Biochemist: The target is a DUF2190 family protein from Gemmata: MPFEARFLHGAPVMVDHTPGSAIAAGTVVITNDTPRVAHLDIPASTLGALASGGGVYEMVGDGAIAADKKVYWDDVNNKVTLTASTNKIFGVTVTACAANNGLCQVRHDPGA

The starting binder is a nanobody: EVQLVESGGGLVQPGGSLTLSCAASGFTMRGRNMAWYRQAPGKKRELVAGIPSFDATDYMDSVKGRFTISRDNAKNSVYLQMNSLRAEDTAVYYCARVDDFYNDLDEYTHWGQGTLVTVSS

Folding the sequences together gives this model.
Amino acid sequence: MPFEARFLHGAPVMVDHTPGSAIAAGTVVITNDTPRVAHLDIPASTLGALASGGGVYEMVGDGAIAADKKVYWDDVNNKVTLTASTNKIFGVTVTACAANNGLCQVRHDPGA
Amino acid sequence: EVQLVESGGGLVQPGGSLTLSCAASGFTMRGRNMAWYRQAPGKKRELVAGIPSFDATDYMDSVKGRFTISRDNAKNSVYLQMNSLRAEDTAVYYCARVDDFYNDLDEYTHWGQGTLVTVSS
């Protein structure tokens, strides 16, 4: 997969971020215990922006997940999961995720 | 599951060379920053070399000109070519996926099990 979270639509709330090391577009980055999404490449030591909620993203699901379920970012397996454990909330599914770890749509809502 | 498996460590004489390899699985390495760290007995783990998803590579001063980090995104692998090895290079070398090479490492840093490099006559 060329991305971890592919922006589809919505009105993301963007927050300023100056990373110490490069951040590639389409990656999920945990900052202050919050899963955020880079929409553009942000070079090291360069002021950029991370999406911090309000968008809908295409992501890989961790097995079968119904629509309208709270999901967490699994940084170990690079997918959204129903399993809280030590994972941080990413948001809420908009479409169901298939049992085969298929793509589904997720509304980014770290406050959910 | 993110897994990083190092190989290529061993015993080598001063002035010798080794190539360390790190095979990554459970994620697509292309979009992620990768690094080699090392830990010698009684010392803290330290950055040796970093290779971001884009942008320039970086090296600790003592290895610059002797070590080369590289990546092969098609093979999901990272390499460390170590030349002109010295006794002080003796350490366990760890491959890592890390968001920021220069900040304190945290729970989102993913480590391999390490491979031992011993430089001894």

Where do they meet?

Structural biologist: All structures and binding outcomes here are computed predictions, not measurements. Numbering runs sequentially along each chain, without an antibody scheme. The binder's CDR2 covers target loop residues A22 to A24 and D41 to A44, while CDR3 reaches target G20, S21, I30 and D75. Binder R32 forms salt bridges with target E4 and D75, and the binder's N-terminus lies along target V76 and N77. Each variant is compared with its parent, the best design so far.

Biochemist: What does F54V+F101R do to the binder?

Structural biologist: In the parent, F54 rests against target A22, I23, A24, D41, I42 and P43. F101 lies on target S21 and hydrogen-bonds to it through the backbone. Predicted affinity decreases sharply, and no reliable binding arrangement emerges. Lost aromatic packing may be responsible, but the two effects cannot be separated.

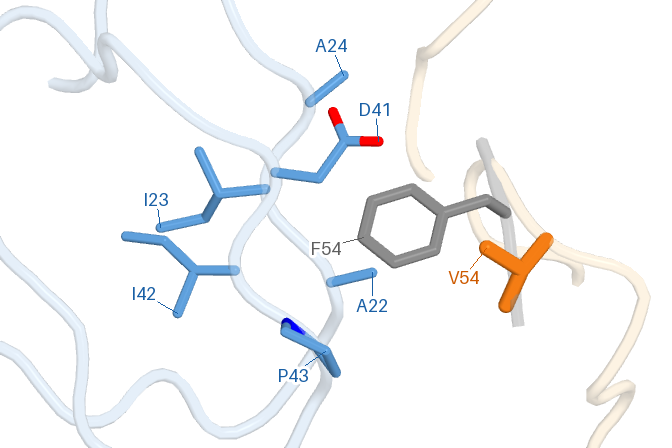
F54V overlaid on the parent's pose, with the old side chain gray, the new one orange, and target A22, I23, A24, D41, I42 and P43 blue. Only one of the repeated predictions is pictured each time, with dashes for its possible hydrogen bonds; the description keeps to bonds found in a majority of the models.

Biochemist: And G31L, in CDR1?

Structural biologist: G31 only grazes target A24 and T27. The variant scores far above the parent and takes its place. Leucine settles against target P2, F3, E4 and T27, probably filling space that glycine leaves empty with a nonpolar side chain.

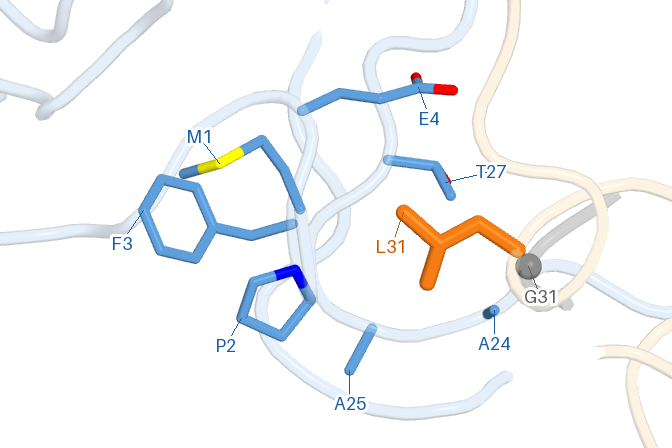
G31L with target M1, P2, F3, E4, A24, A25 and T27.

Biochemist: How about D55S+F101L?

Structural biologist: D55, in CDR2, hydrogen-bonds to the backbone of target A44, and F101 leans on target S21. The pair is predicted to impair binding. S55 loses that bond and merely brushes target A22, while L101 keeps the backbone bond to S21 without the packing. Either loss could matter.

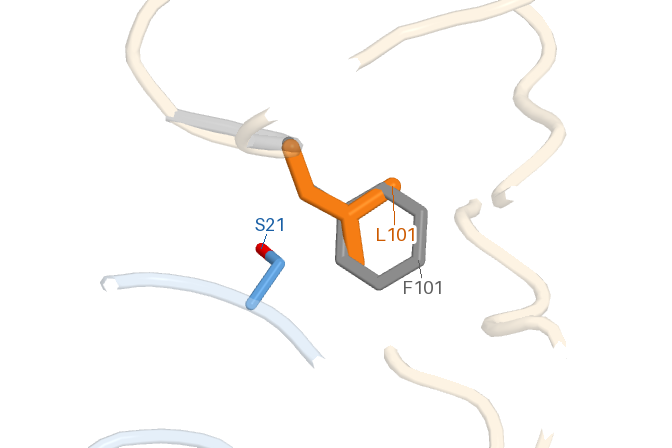
F101L with target S21.

Biochemist: What happens with P52D?

Structural biologist: This CDR2 proline has only marginal contact with target A22, yet the variant scores far below the parent. Aspartate finds no lasting partner, binder F54 loses target I23 and A24, and binder D55 loses its bond to target A44. Proline probably shapes the loop for its neighbours.

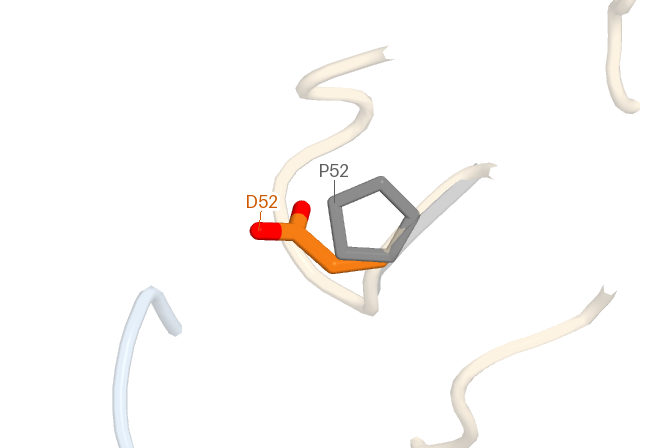
P52D, with the parent overlaid on the variant's pose.

Biochemist: And D100S+Y108W, both in CDR3?

Structural biologist: D100 sits against target G20 and hydrogen-bonds to S21, while Y108 contacts target I30 and D75. The variant is greatly inferior by the score. Its placement is too uncertain to describe new contacts or blame either replacement.

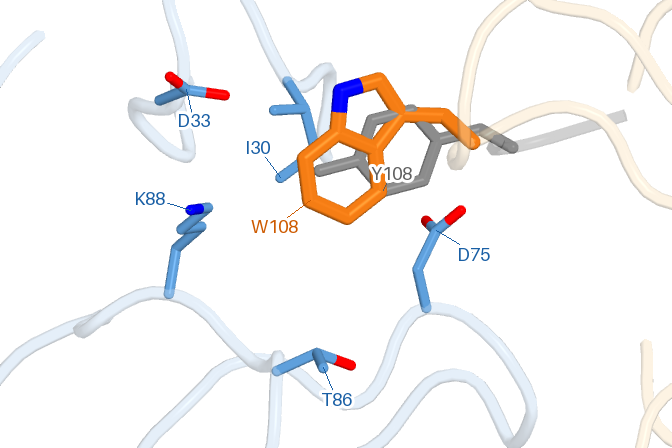
Y108W with target I30, D33, D75, T86 and K88.

Biochemist: What about M29F?

Structural biologist: M29, in CDR1, makes no persistent contact with the target. Predicted affinity increases, and F29 is carried forward. It has no stable contact either, and binder L31 stops packing against target T27, so the contacts do not explain the gain.

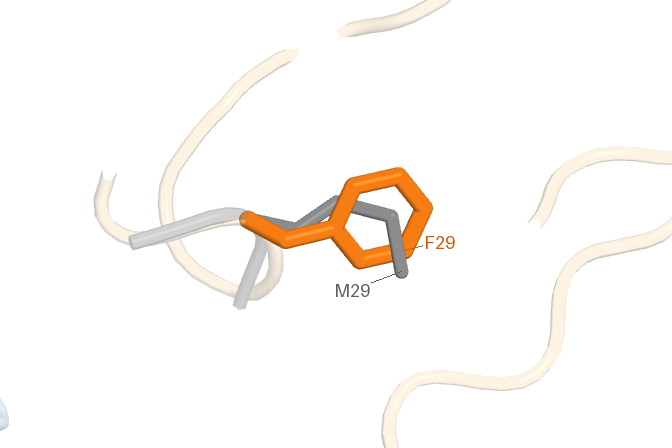
M29F in the binder's CDR1.

Biochemist: How does N33W fare?

Structural biologist: N33, also in CDR1, hydrogen-bonds to the backbone of target A22. The replacement is predicted to impair binding severely, leaving no dependable model of the complex. Tryptophan is probably too bulky where a small amide approaches the target's main chain.

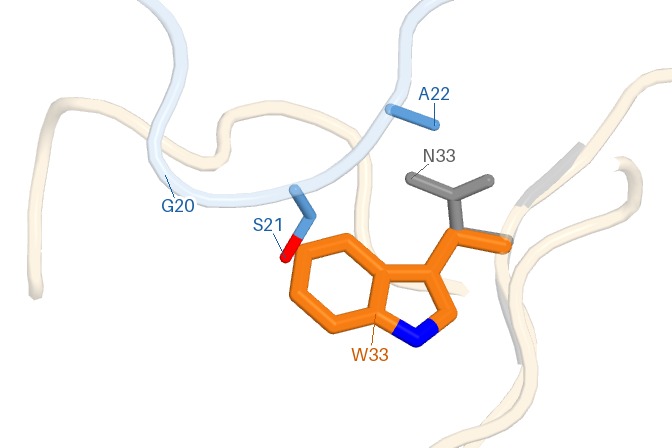
N33W overlaid on the parent's pose, with target G20, S21 and A22.

Biochemist: And D99P+N103G?

Structural biologist: Within CDR3, D99 skims target S21 and A22, and N103 has no consistent partner. This variant is superior by the score and becomes the parent. P99 just brushes S21, and G103 makes no lasting contact. A change in loop shape or charge might help, but neither replacement can be credited alone.

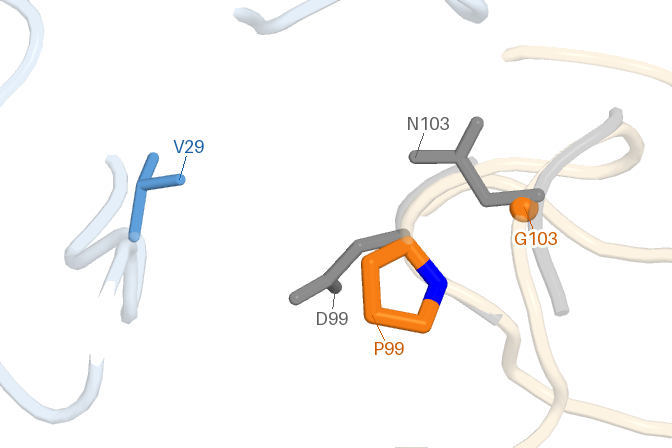
D99P+N103G with target V29.

Biochemist: What does F54G do?

Structural biologist: The F54 ring spans target A22 to A24 and D41 to P43. Without it, predicted affinity decreases. Glycine holds none of those contacts, and although binder Y102 now reaches target G20, that apparently cannot replace a ring bridging two loops.

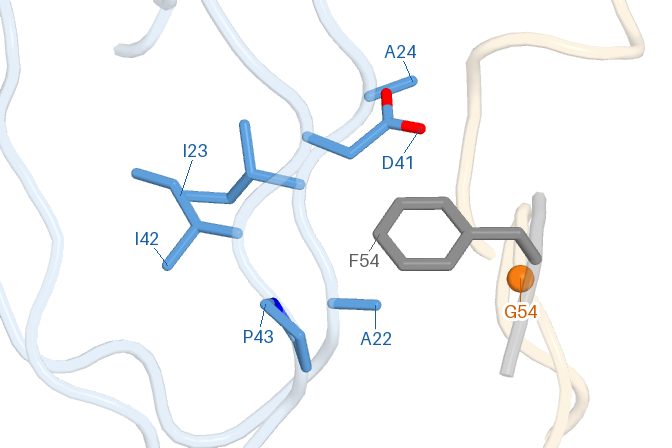
F54G with target A22, I23, A24, D41, I42 and P43.

Biochemist: And P99N?

Structural biologist: P99 lightly touches target S21. The variant scores about level with the parent, so proline stays. Asparagine grazes target S21 and A22, and binder D100 loses its bond to the backbone of target G20. Proline's rigidity seems dispensable here.

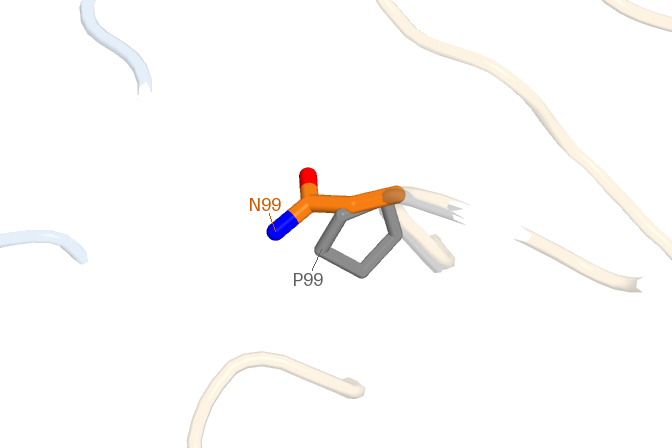
P99N in the binder's CDR3.

Biochemist: What about L31M+D100H?

Structural biologist: L31 lies against target F3 and E4. D100 nestles against target G20 and S21, hydrogen-bonding to both. Predicted affinity decreases steeply. Methionine keeps leucine's contacts and adds target G26 and T27, but histidine scarcely reaches S21, and binder E1 loses its backbone bond to target N77. Histidine is the likelier cause, though it is not isolated.

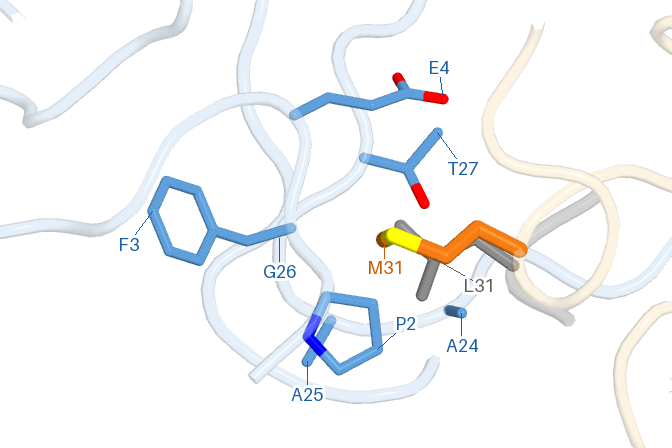
L31M with target P2, F3, E4, A24, A25, G26 and T27.

Biochemist: And G26A, in the binder's CDR1?

Structural biologist: That glycine skirts target V76, N77 and N78. Predicted affinity is essentially unchanged, and the parent stays. Alanine brushes V76 and N77, while binder T28 gains hydrogen bonds to target E4 and N78. Extra contacts need not bring a net benefit.

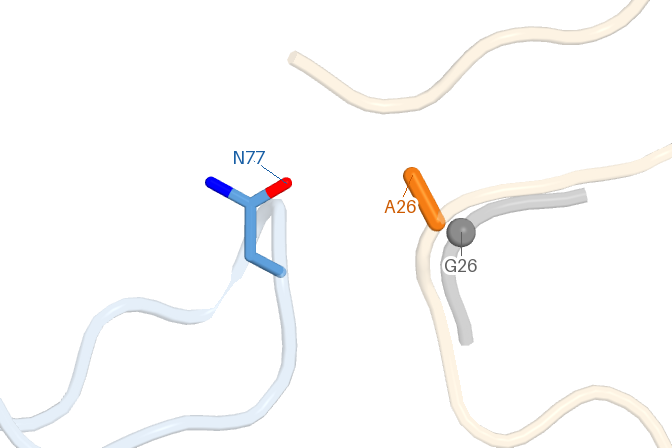
Binder G26A with target N77.

Biochemist: How does R32H+D100N compare?

Structural biologist: R32 pairs with target E4 and D75 and bonds to the backbone of target V28, while D100 holds target G20 and S21. The variant scores far below the parent. Neither new residue keeps a stable contact, and binder L31 loses target E4. Histidine, shorter and mostly neutral, probably cannot bridge the two acids, although D100N may contribute too.

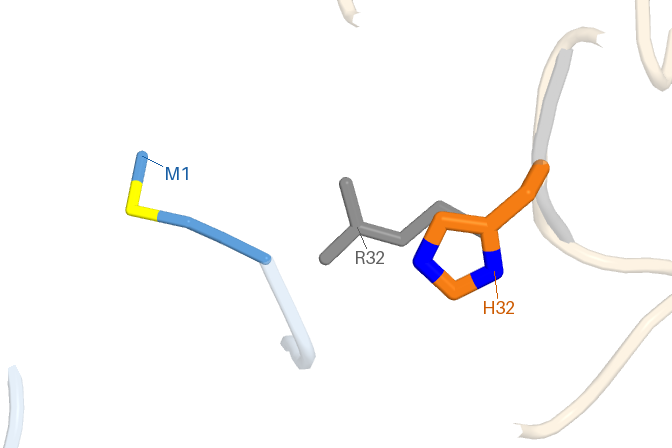
R32H with target M1, the parent overlaid on the variant's pose.

Biochemist: What happens with D55W?

Structural biologist: D55 bonds to the main chain of target A44. This replacement is predicted to impair binding greatly. Tryptophan finds no steady partner, and binder D100 loses its bond to target G20. The large ring cannot accept a hydrogen bond as aspartate does, and it may displace the binder.

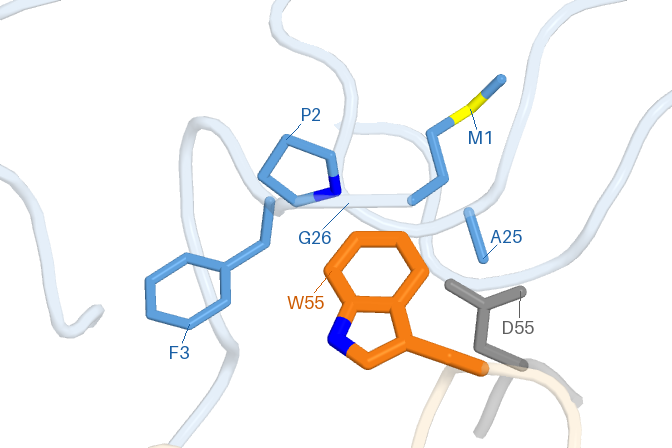
D55W with target M1, P2, F3, A25 and G26, the parent overlaid on the variant's pose.

Biochemist: And P99L?

Structural biologist: P99 has just its glancing contact with target S21. Leucine is inferior by the score. It reaches target V29, but binder D100 loses its bond to target G20 and its packing against S21. Since asparagine loses that bond without penalty, leucine's nonpolar bulk may disturb the loop further.

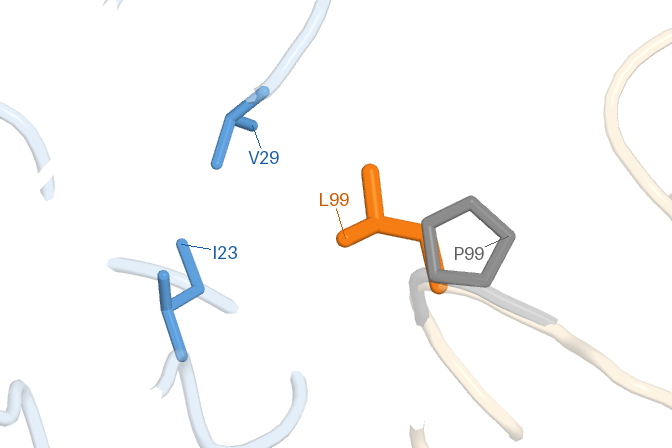
P99L with target I23 and V29.

Biochemist: What does D100S do alone?

Structural biologist: D100 contacts and hydrogen-bonds to both target G20 and S21. Predicted affinity decreases. Serine retains only the bond to S21, suggesting that its short hydroxyl cannot span this loop as the carboxylate does.

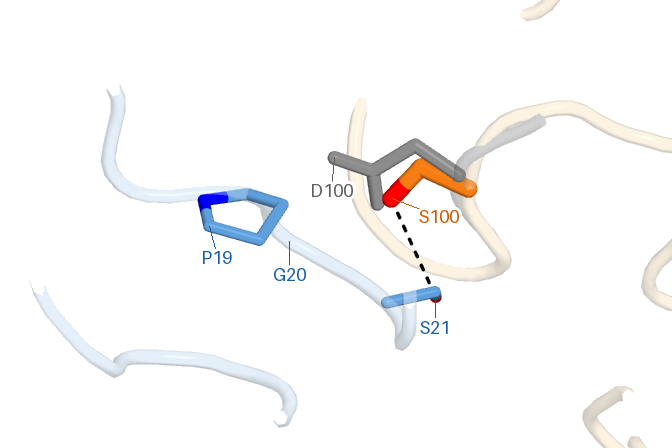
D100S with target P19, G20 and S21.

Biochemist: How about Y108P?

Structural biologist: Y108 rests on target I30 and D75. The variant is far inferior by the score. Proline makes no lasting contact, binder R97 loses its salt bridge to target D75, and binder E1 and V2 lose contacts with target N77 and V76. Either the missing ring or a constrained backbone could explain this.

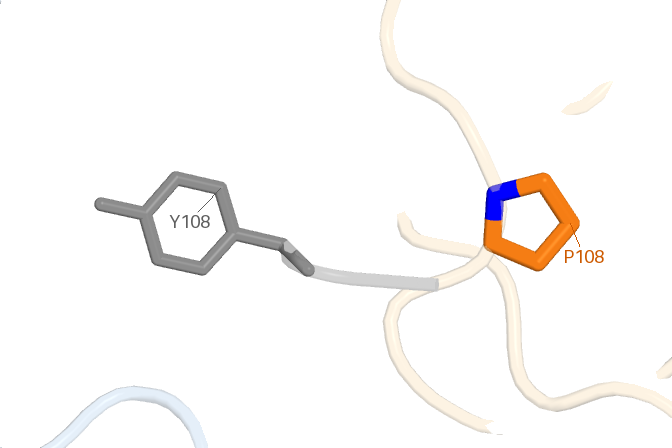
Y108P, with the parent overlaid on the variant's pose.

Biochemist: And Y108A?

Structural biologist: This takes the same ring away from target I30 and D75, and predicted affinity again decreases sharply. Alanine has no steady contact. The binder's R97 salt bridge disappears, as do the bonds from E1 to target N77 and D100 to target G20. Because alanine lacks proline's constraint, losing tyrosine is the likely common cause.

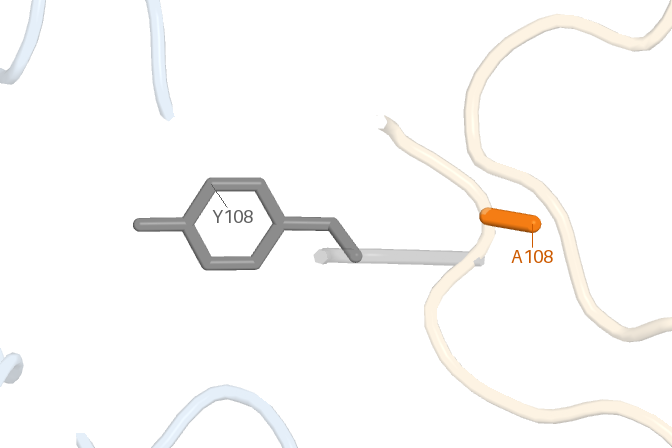
Y108A, with the parent overlaid on the variant's pose.

Biochemist: What about F101S?

Structural biologist: F101 covers target S21 and bonds to it through the backbone. The variant scores far below the parent. Serine only skims target G20 and S21, binder D100 shifts from those residues to target H17 and P19, and binder N33 gains a bond to S21. The ring probably keeps CDR3 aligned with this loop.

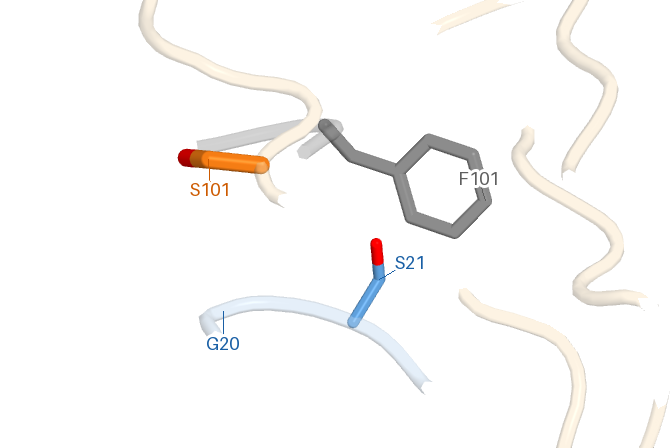
F101S with target G20 and S21, the parent overlaid on the variant's pose.

Biochemist: Which design ranks highest overall?

Structural biologist: The one carrying M29F+G31L+D99P+N103G, which scores far above the start and has a confidently predicted interface: EVQLVESGGGLVQPGGSLTLSCAASGFTFRLRNMAWYRQAPGKKRELVAGIPSFDATDYMDSVKGRFTISRDNAKNSVYLQMNSLRAEDTAVYYCARVPDFYGDLDEYTHWGQGTLVTVSS

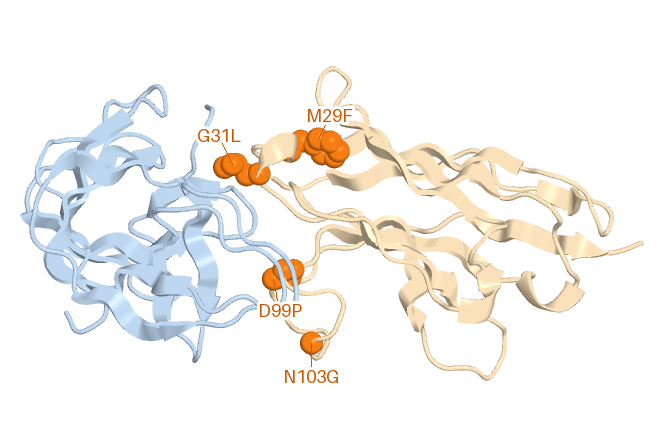
The final complex, with the target pale blue, the binder pale orange and side chains that differ from the start as orange spheres.

Biochemist: So what does this target want from a binder?

Structural biologist: The predictions favor a nonpolar side chain such as leucine at binder position 31, against target F3 and E4. They also favor keeping the aromatic rings: F54 across the target's A22 and D41 loops, F101 on target S21, and Y108 on target I30 and D75. Binder R32 and R97 supply positive charge around target D75, while the compact polar residues N33, D55 and D100 bond to the target backbone at A22, A44 and G20. Away from the main contacts, binder P52, F29 and the P99 and G103 pair are preferred, possibly for loop shape.

The changes they disfavor in the binder are stripping those rings, putting tryptophan at 33 or 55, aspartate at 52 or leucine at 99, and giving up the carboxylate at 100.